Client: The target is a cupin type-2 domain-containing protein from Mycobacteriaceae: MTREEFVPGCAPLVRRSDREILSTAAGNATGLVMDSDATGGAVSVLSIYLPKGADGAAPHFHTRSTELFYLVSGRLELLAGDRIEVLEQGDTLLVPQRMPHAFAATPDSHANIFTVLSPGVQRFDYFRLLDRIVHSQADISELRASQETYDNHFVESAVWSAGRGLSALDAP

The starting design is an 83-residue minibinder: NPRLEKIEKQLEELEEISSPAMRELLQLRMKRIYRYFLRSVKEILENASPEEREEKYQEAKERFFDNSERAIRNFLVTFLMAA

Backbone model:
Amino acid sequence: MTREEFVPGCAPLVRRSDREILSTAAGNATGLVMDSDATGGAVSVLSIYLPKGADGAAPHFHTRSTELFYLVSGRLELLAGDRIEVLEQGDTLLVPQRMPHAFAATPDSHANIFTVLSPGVQRFDYFRLLDRIVHSQADISELRASQETYDNHFVESAVWSAGRGLSALDAP
Amino acid sequence: NPRLEKIEKQLEELEEISSPAMRELLQLRMKRIYRYFLRSVKEILENASPEEREEKYQEAKERFFDNSERAIRNFLVTFLMAA
């Protein structure tokens, strides 16, 4: 069940227990809540779980959408532009189009995040392909065939590298 | 070596699909892993007996392969987490 089309006059509902969850052995998880076509293009919606101290996304920006972050629980370090904010439970932050952002759970806490792109971007099949690749069920070369699915533009951030990215990745 | 060939293929594929910034990040990670491997080999040559060198070198290679494969998976997770 990979796609649900928007039906005008209906209020789409996804129960928490019905979320499609893509997870790694390290415990990072992405919940595929509503893809763009399920909302008529109005939004697309993900949940993200990061274990204690885990990295999330490297610095990147979106050209087509704003992105709202809502912290359901835990604590989150979030790069927005040239500043790192620490979100606490219940905090909301909006990232404008073209603003670089990155995020990670703080060293002492998990982070349970709810994100909304507005307008939506149709990309759950891209995440499903990534999940298969991470689990050795597909080849990385298959991402080339999916080249249209993705409005992520990765950049360097000296602020993020100094604070987070290098210390959390690989030993030595 | 089939394991090394697979790692090299995966790195080439990642570079083809990555933006310039993401390529630079991947290259920095792989350079760090390679430097760690070279330090391990230097320590083996300086400190291990001739009888132990081959075994310790194979252990260092295994760690290099493990670290490289983990870096590839962690790099892919960056794409998965890019909301």

Where do they meet?

Consultant: The binder's first helix lies against target Ile140, Leu143 and Arg144. Its third helix reaches target Phe127, Leu130 and Phe154, and its tail makes backbone hydrogen bonds to target His60, His62 and Arg123. Every structure and binding verdict here is computed, not measured.

Client: For the first step, would V77H with F79Y disrupt binding?

Consultant: No, predicted binding looks undisturbed. In helix 3, His77 rests on target Thr24, which valine only grazed. Tyr79 keeps target Phe154 but trades contact with Leu130 for a backbone hydrogen bond to Tyr126. The starting design remains our template, the one each swap is made on.

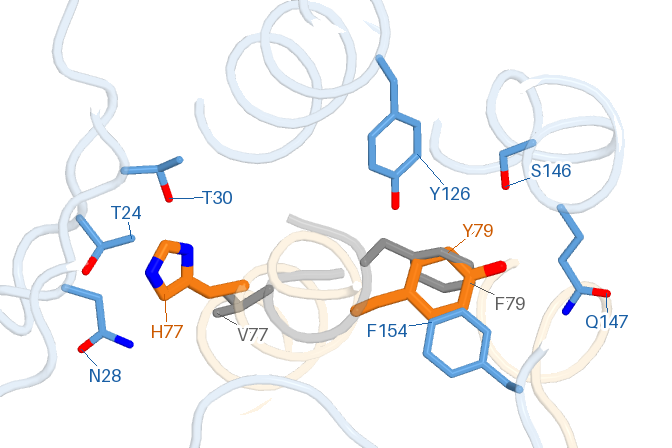
V77H and F79Y near target Thr24, Tyr126 and Phe154, with old side chains gray, new ones orange and target residues blue. In every panel, a dashed line is a polar contact in that particular model; some don't hold up in repeat predictions, and the text doesn't count them.

Client: Rate A21F: helps, hurts, or neutral?

Consultant: Neutral, as modelled. Ala21, in helix 2, skims target Val155 and Glu156. Phenylalanine leans on Glu156, but a charged neighbour probably offers a greasy ring little. The template stays.

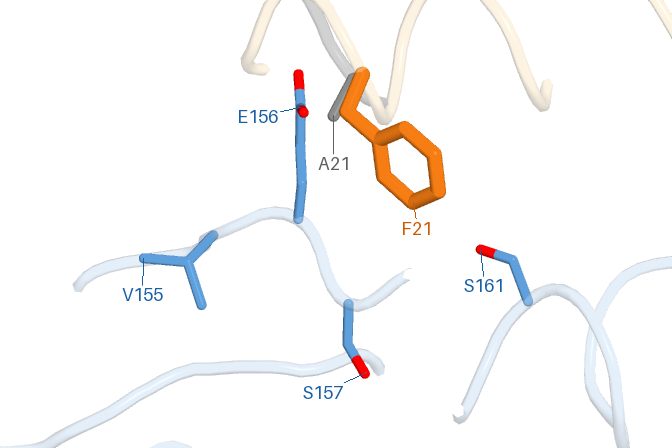
A21F near target Val155 and Glu156, with the old binder overlaid on the new pose.

Client: If we introduce S19T and A21S, should we expect improvement?

Consultant: No, expect a decline. In the template, the binder's loop residue Ser19 brushes target Phe154, and its Ala21 is similarly loose. The variant has no reliable pose, so contacts cannot explain the drop or assign blame. We keep the template.

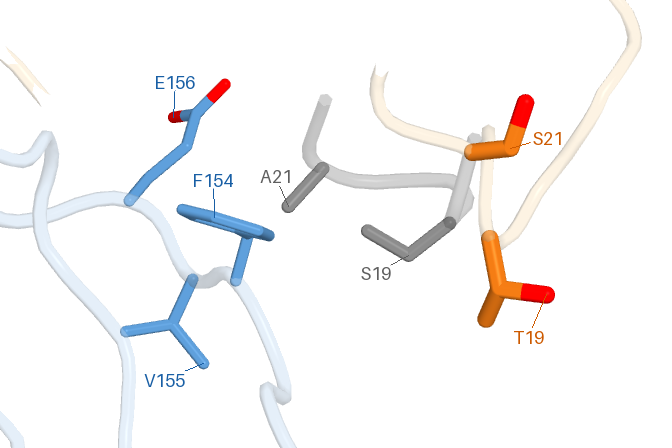
S19T and A21S overlaid on the earlier pose, near target Phe154, Val155 and Glu156.

Client: Up, down, or flat: how does L14M with M81W affect binding?

Consultant: Flat, by prediction. In the tail, Trp81 gives up methionine's contacts with target Asn28, Gly56 and Ala57 to touch and hydrogen-bond Thr30. In helix 1, Met14 loses leucine's hold on target Ile140, and binder Glu16 loses its salt bridge to target Arg144. Gains and losses may cancel; neither swap is kept.

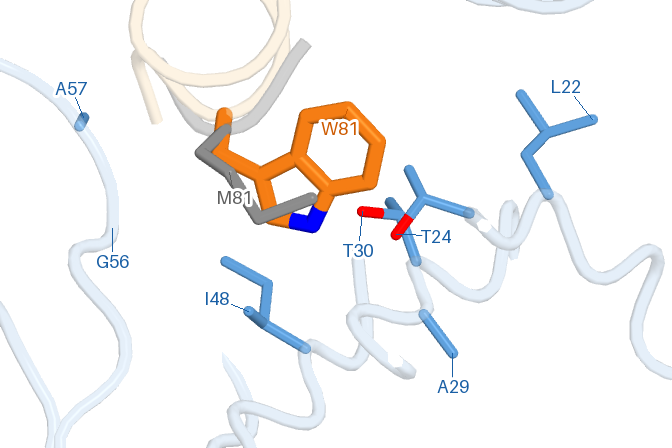
M81W near target Thr30, Gly56 and Ala57.

Client: Tell me what I17W with M81K does to affinity.

Consultant: It lowers predicted affinity. The binder's Ile17 sat against target Leu143 and Arg144, and its Met81 against target Asn28, Gly56 and Ala57. Bulk at one or charge at the other could be unwelcome, but the new pose is too uncertain to say. The template stands.

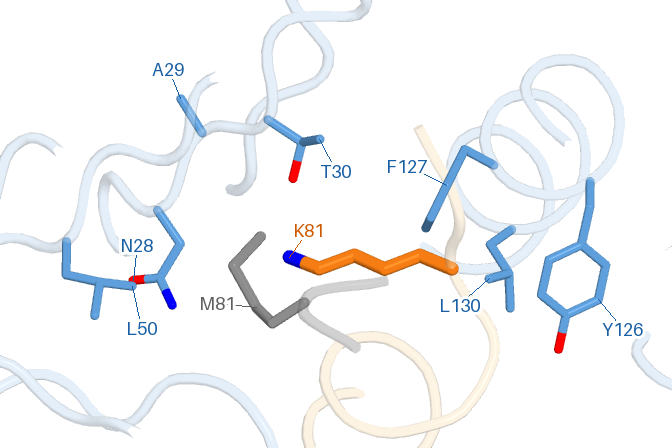
M81K overlaid on the earlier pose, near target Asn28, Thr30 and Phe127.

Client: Would L80F disrupt binding?

Consultant: No, it greatly enhances predicted binding. At the end of helix 3, leucine touched target Phe127. Phenylalanine instead meets target Phe154 and makes a backbone hydrogen bond to Tyr126. Binder Phe79 gives up Phe154, while binder Ser19, Arg73 and Leu76 pick up target Glu156, Val134 and Leu130, respectively. The new aromatic pairing seems to reseat the binder more broadly. This becomes the template.

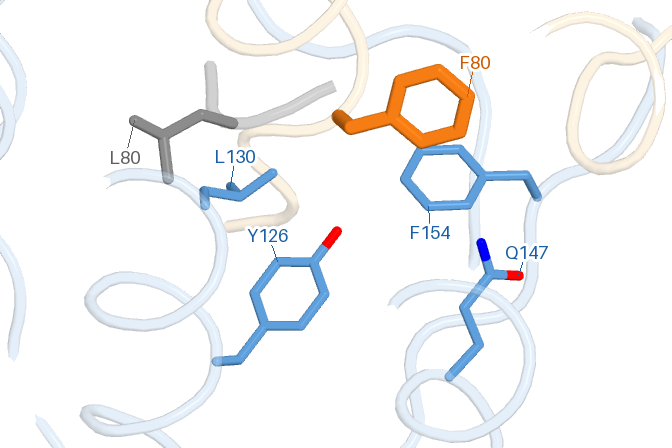
L80F near target Tyr126, Leu130 and Phe154, with the old binder overlaid on the new pose.

Client: Does A21L with A83L help, hurt, or make no difference?

Consultant: It hurts, in the prediction. Leu21 reaches target Ser161 but lacks the backbone hydrogen bond that Ala21 now makes to target Glu156. At the binder's tip, Leu83 keeps alanine's bonds to target His60, His62 and His101 and its contact with Phe103, adding Leu46, Ile48 and Phe127. The lost bond or a crowded pocket could be responsible. Both swaps are dropped.

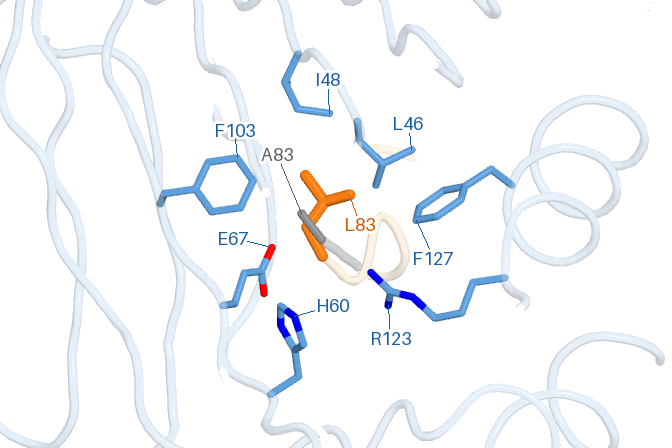
A83L among target Leu46, Ile48, His60 and Phe103.

Client: Should we expect S19T with V77W to improve the binder?

Consultant: Yes, improvement is expected. Trp77 keeps valine's contacts with target Thr24 and Val134 and spreads across Leu22, Ser23, Leu130 and Asp131, a patch that seems to suit a broad ring. Thr19 keeps serine's hydrogen bond to target Glu156 and, with its extra methyl, nestles against Phe154, Val155 and Glu156. Neither swap can be credited alone, and both enter the template.

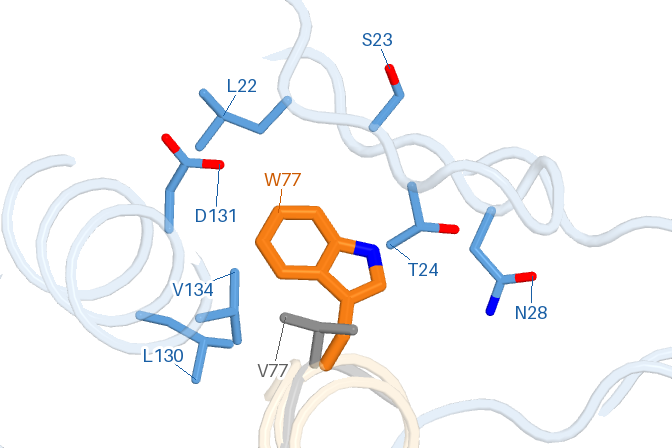
V77W near target Leu22, Thr24, Leu130 and Val134.

Client: Up, down, or flat for L14F with L25E?

Consultant: Sharply down, as computed. Phe14 only grazes target Ile140, as leucine does in this template. In helix 2, Glu25 loses leucine's faint contact with target Gly165 and Leu169, while binder Leu76 comes off target Leu130 and Val134. The local changes hardly explain so large a fall; perhaps the binder's own helix packing suffers. The template is unchanged.

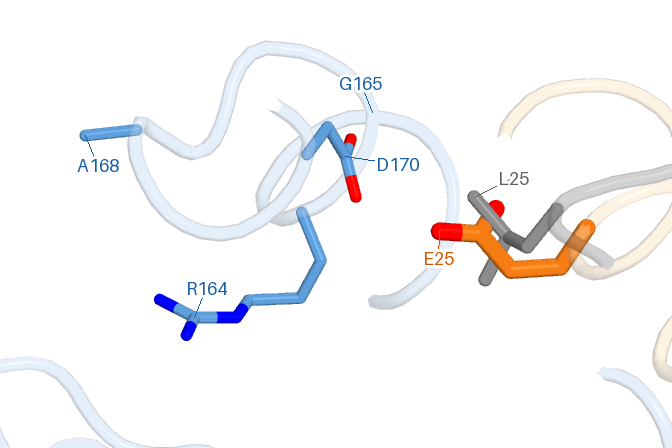
L25E near target Arg164, Gly165 and Asp170.

Client: What does A21S alone do to affinity?

Consultant: It lowers predicted affinity a great deal. The backbone hydrogen bond to target Glu156 disappears, the pose shifts, and helix 1 loses contacts with target Ile140 and Leu143. Serine favors helices less than alanine and may unsettle the start of helix 2. Ala21 stays.

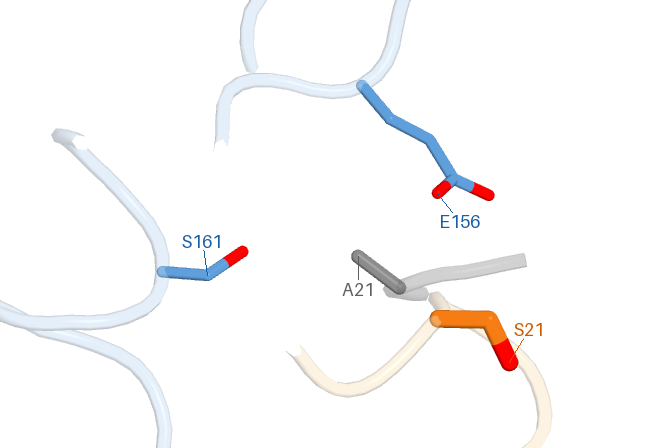
A21S beside target Glu156 and Ser161.

Client: Would M81Y disrupt binding?

Consultant: Yes, modelled binding weakens. Tyr81 retains methionine's current contacts with target Thr30, Phe127 and Leu130, adds Ile48 and Ala57, and hydrogen-bonds to Thr30. However, binder Thr19 and Pro20 lose packing along target Phe154 to Glu156. Fitting the rigid ring may cost contact elsewhere, so the template keeps methionine.

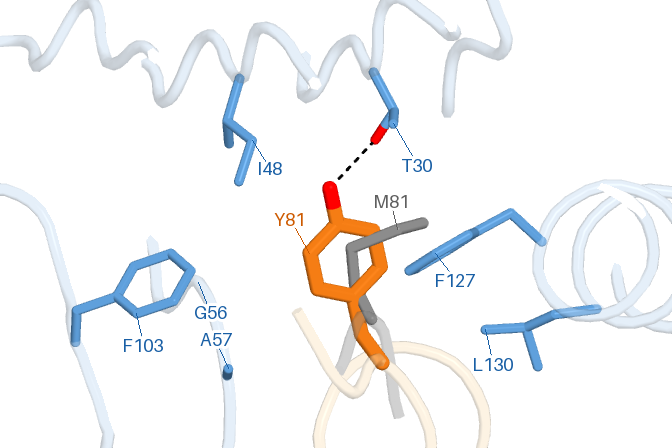
M81Y among target Thr30, Ile48, Phe127 and Leu130.

Client: How would you rate F79Q?

Consultant: It helps, by prediction. Binder Phe79 lay against target Asp55 and Ala58. Glutamine keeps the packing and backbone hydrogen bond with Ala58 and now hydrogen-bonds to Asp55, whose carboxylate plausibly prefers an amide to a nonpolar ring. Binder Glu24 also gains target Leu166 and Ser167. This swap joins the template.

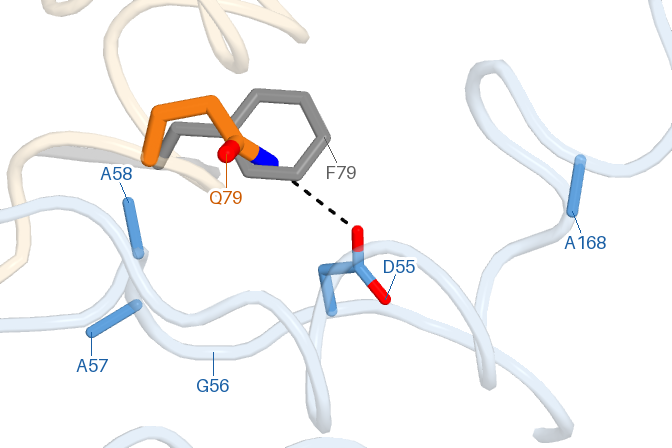
F79Q near target Asp55, Ala57 and Ala58.

Client: If we introduce K6S and F80W, should the binder improve?

Consultant: No, expect a decline. In helix 1, Ser6 loses lysine's slight contact with target Ser136. Trp80 keeps phenylalanine's target partners, Tyr126, Leu143 and Phe154, and adds Leu130 and Gln147, while binder Trp77 loses Leu130. The larger ring may crowd the site, though this step doesn't isolate it. Neither swap is kept.

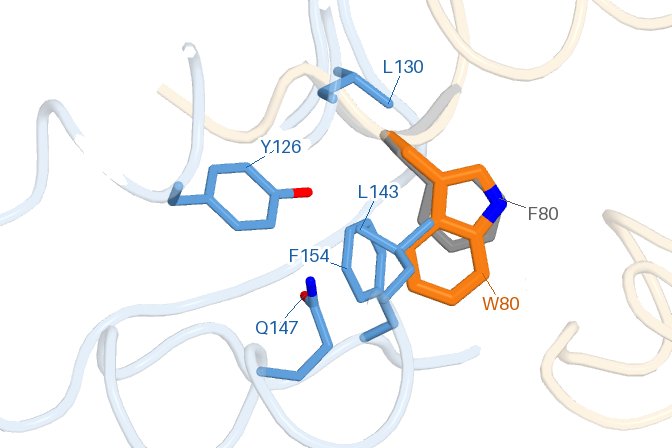
F80W among target Leu130, Leu143, Gln147 and Phe154.

Client: Does R73K send binding up, down, or leave it flat?

Consultant: Flat, as modelled. Both long, positive side chains reach from helix 3 to target Val134, so they appear interchangeable. Binder Trp77 again loses target Leu130, here without evident cost. The template keeps arginine.

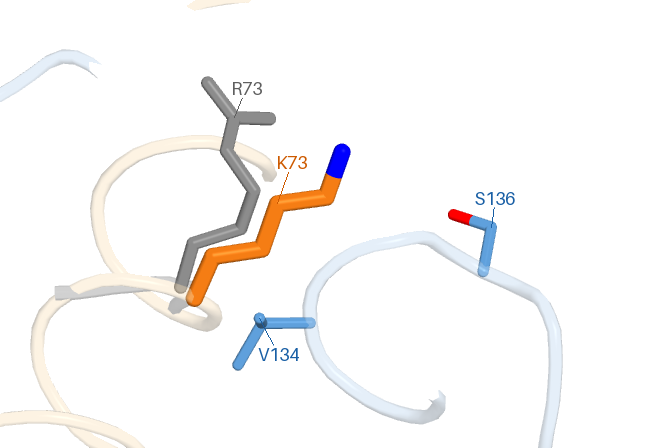
R73K beside target Val134 and Ser136.

Client: Tell me what P20N does to affinity.

Consultant: It leaves predicted affinity about the same. Pro20, opening helix 2, rested on target Glu156; asparagine makes a backbone hydrogen bond there instead. Binder Thr19 loses its own bond to Glu156, perhaps an even trade, and binder Trp77 slips off target Leu130. Proline stays.

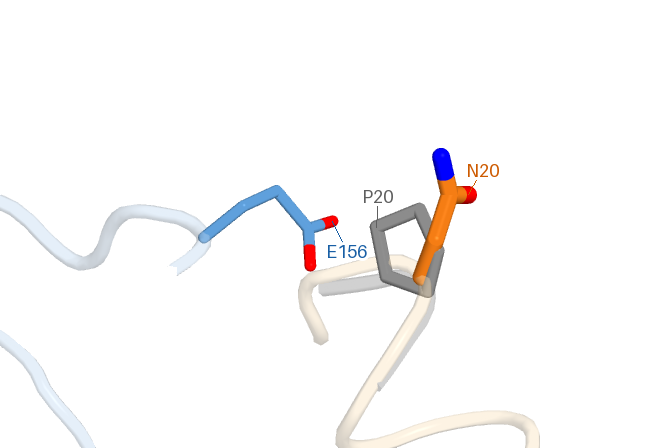
P20N beside target Glu156.

Client: Which design is best overall?

Consultant: The template carrying S19T, V77W, F79Q and L80F, predicted to bind far better than the start and with a confidently modelled interface: NPRLEKIEKQLEELEEISTPAMRELLQLRMKRIYRYFLRSVKEILENASPEEREEKYQEAKERFFDNSERAIRNFLWTQFMAA

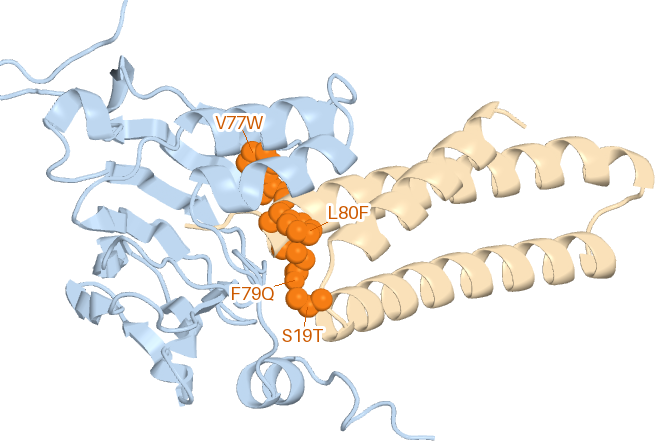
The final complex, with the target pale blue, the binder pale orange and side chains that differ from the start as orange spheres.

Client: So what does this target want?

Consultant: The predictions favor an interface centred on the end of helix 3 and the tail. That means nonpolar Leu76 and broad Trp77 over target Leu130 and Val134, polar Gln79 beside target Asp55, and aromatic Phe80 against target Phe154. Flexible Met81 and small Ala82 and Ala83 follow, with the tail's backbone bonding to target Arg123 and the histidines.

They also favor support from binder Leu14 and Ile17 on target Ile140 and Leu143, binder Glu16 paired with target Arg144, and binder Thr19 and Ala21 bonded to target Glu156. On the binder, they disfavor Ser21 and Tyr81 and, less certainly because these came in pairs, Phe14, Trp17, Leu21, Glu25, Trp80, Lys81 and Leu83. A bigger side chain can add contacts locally and still lower predicted affinity, so judge each swap across the whole interface.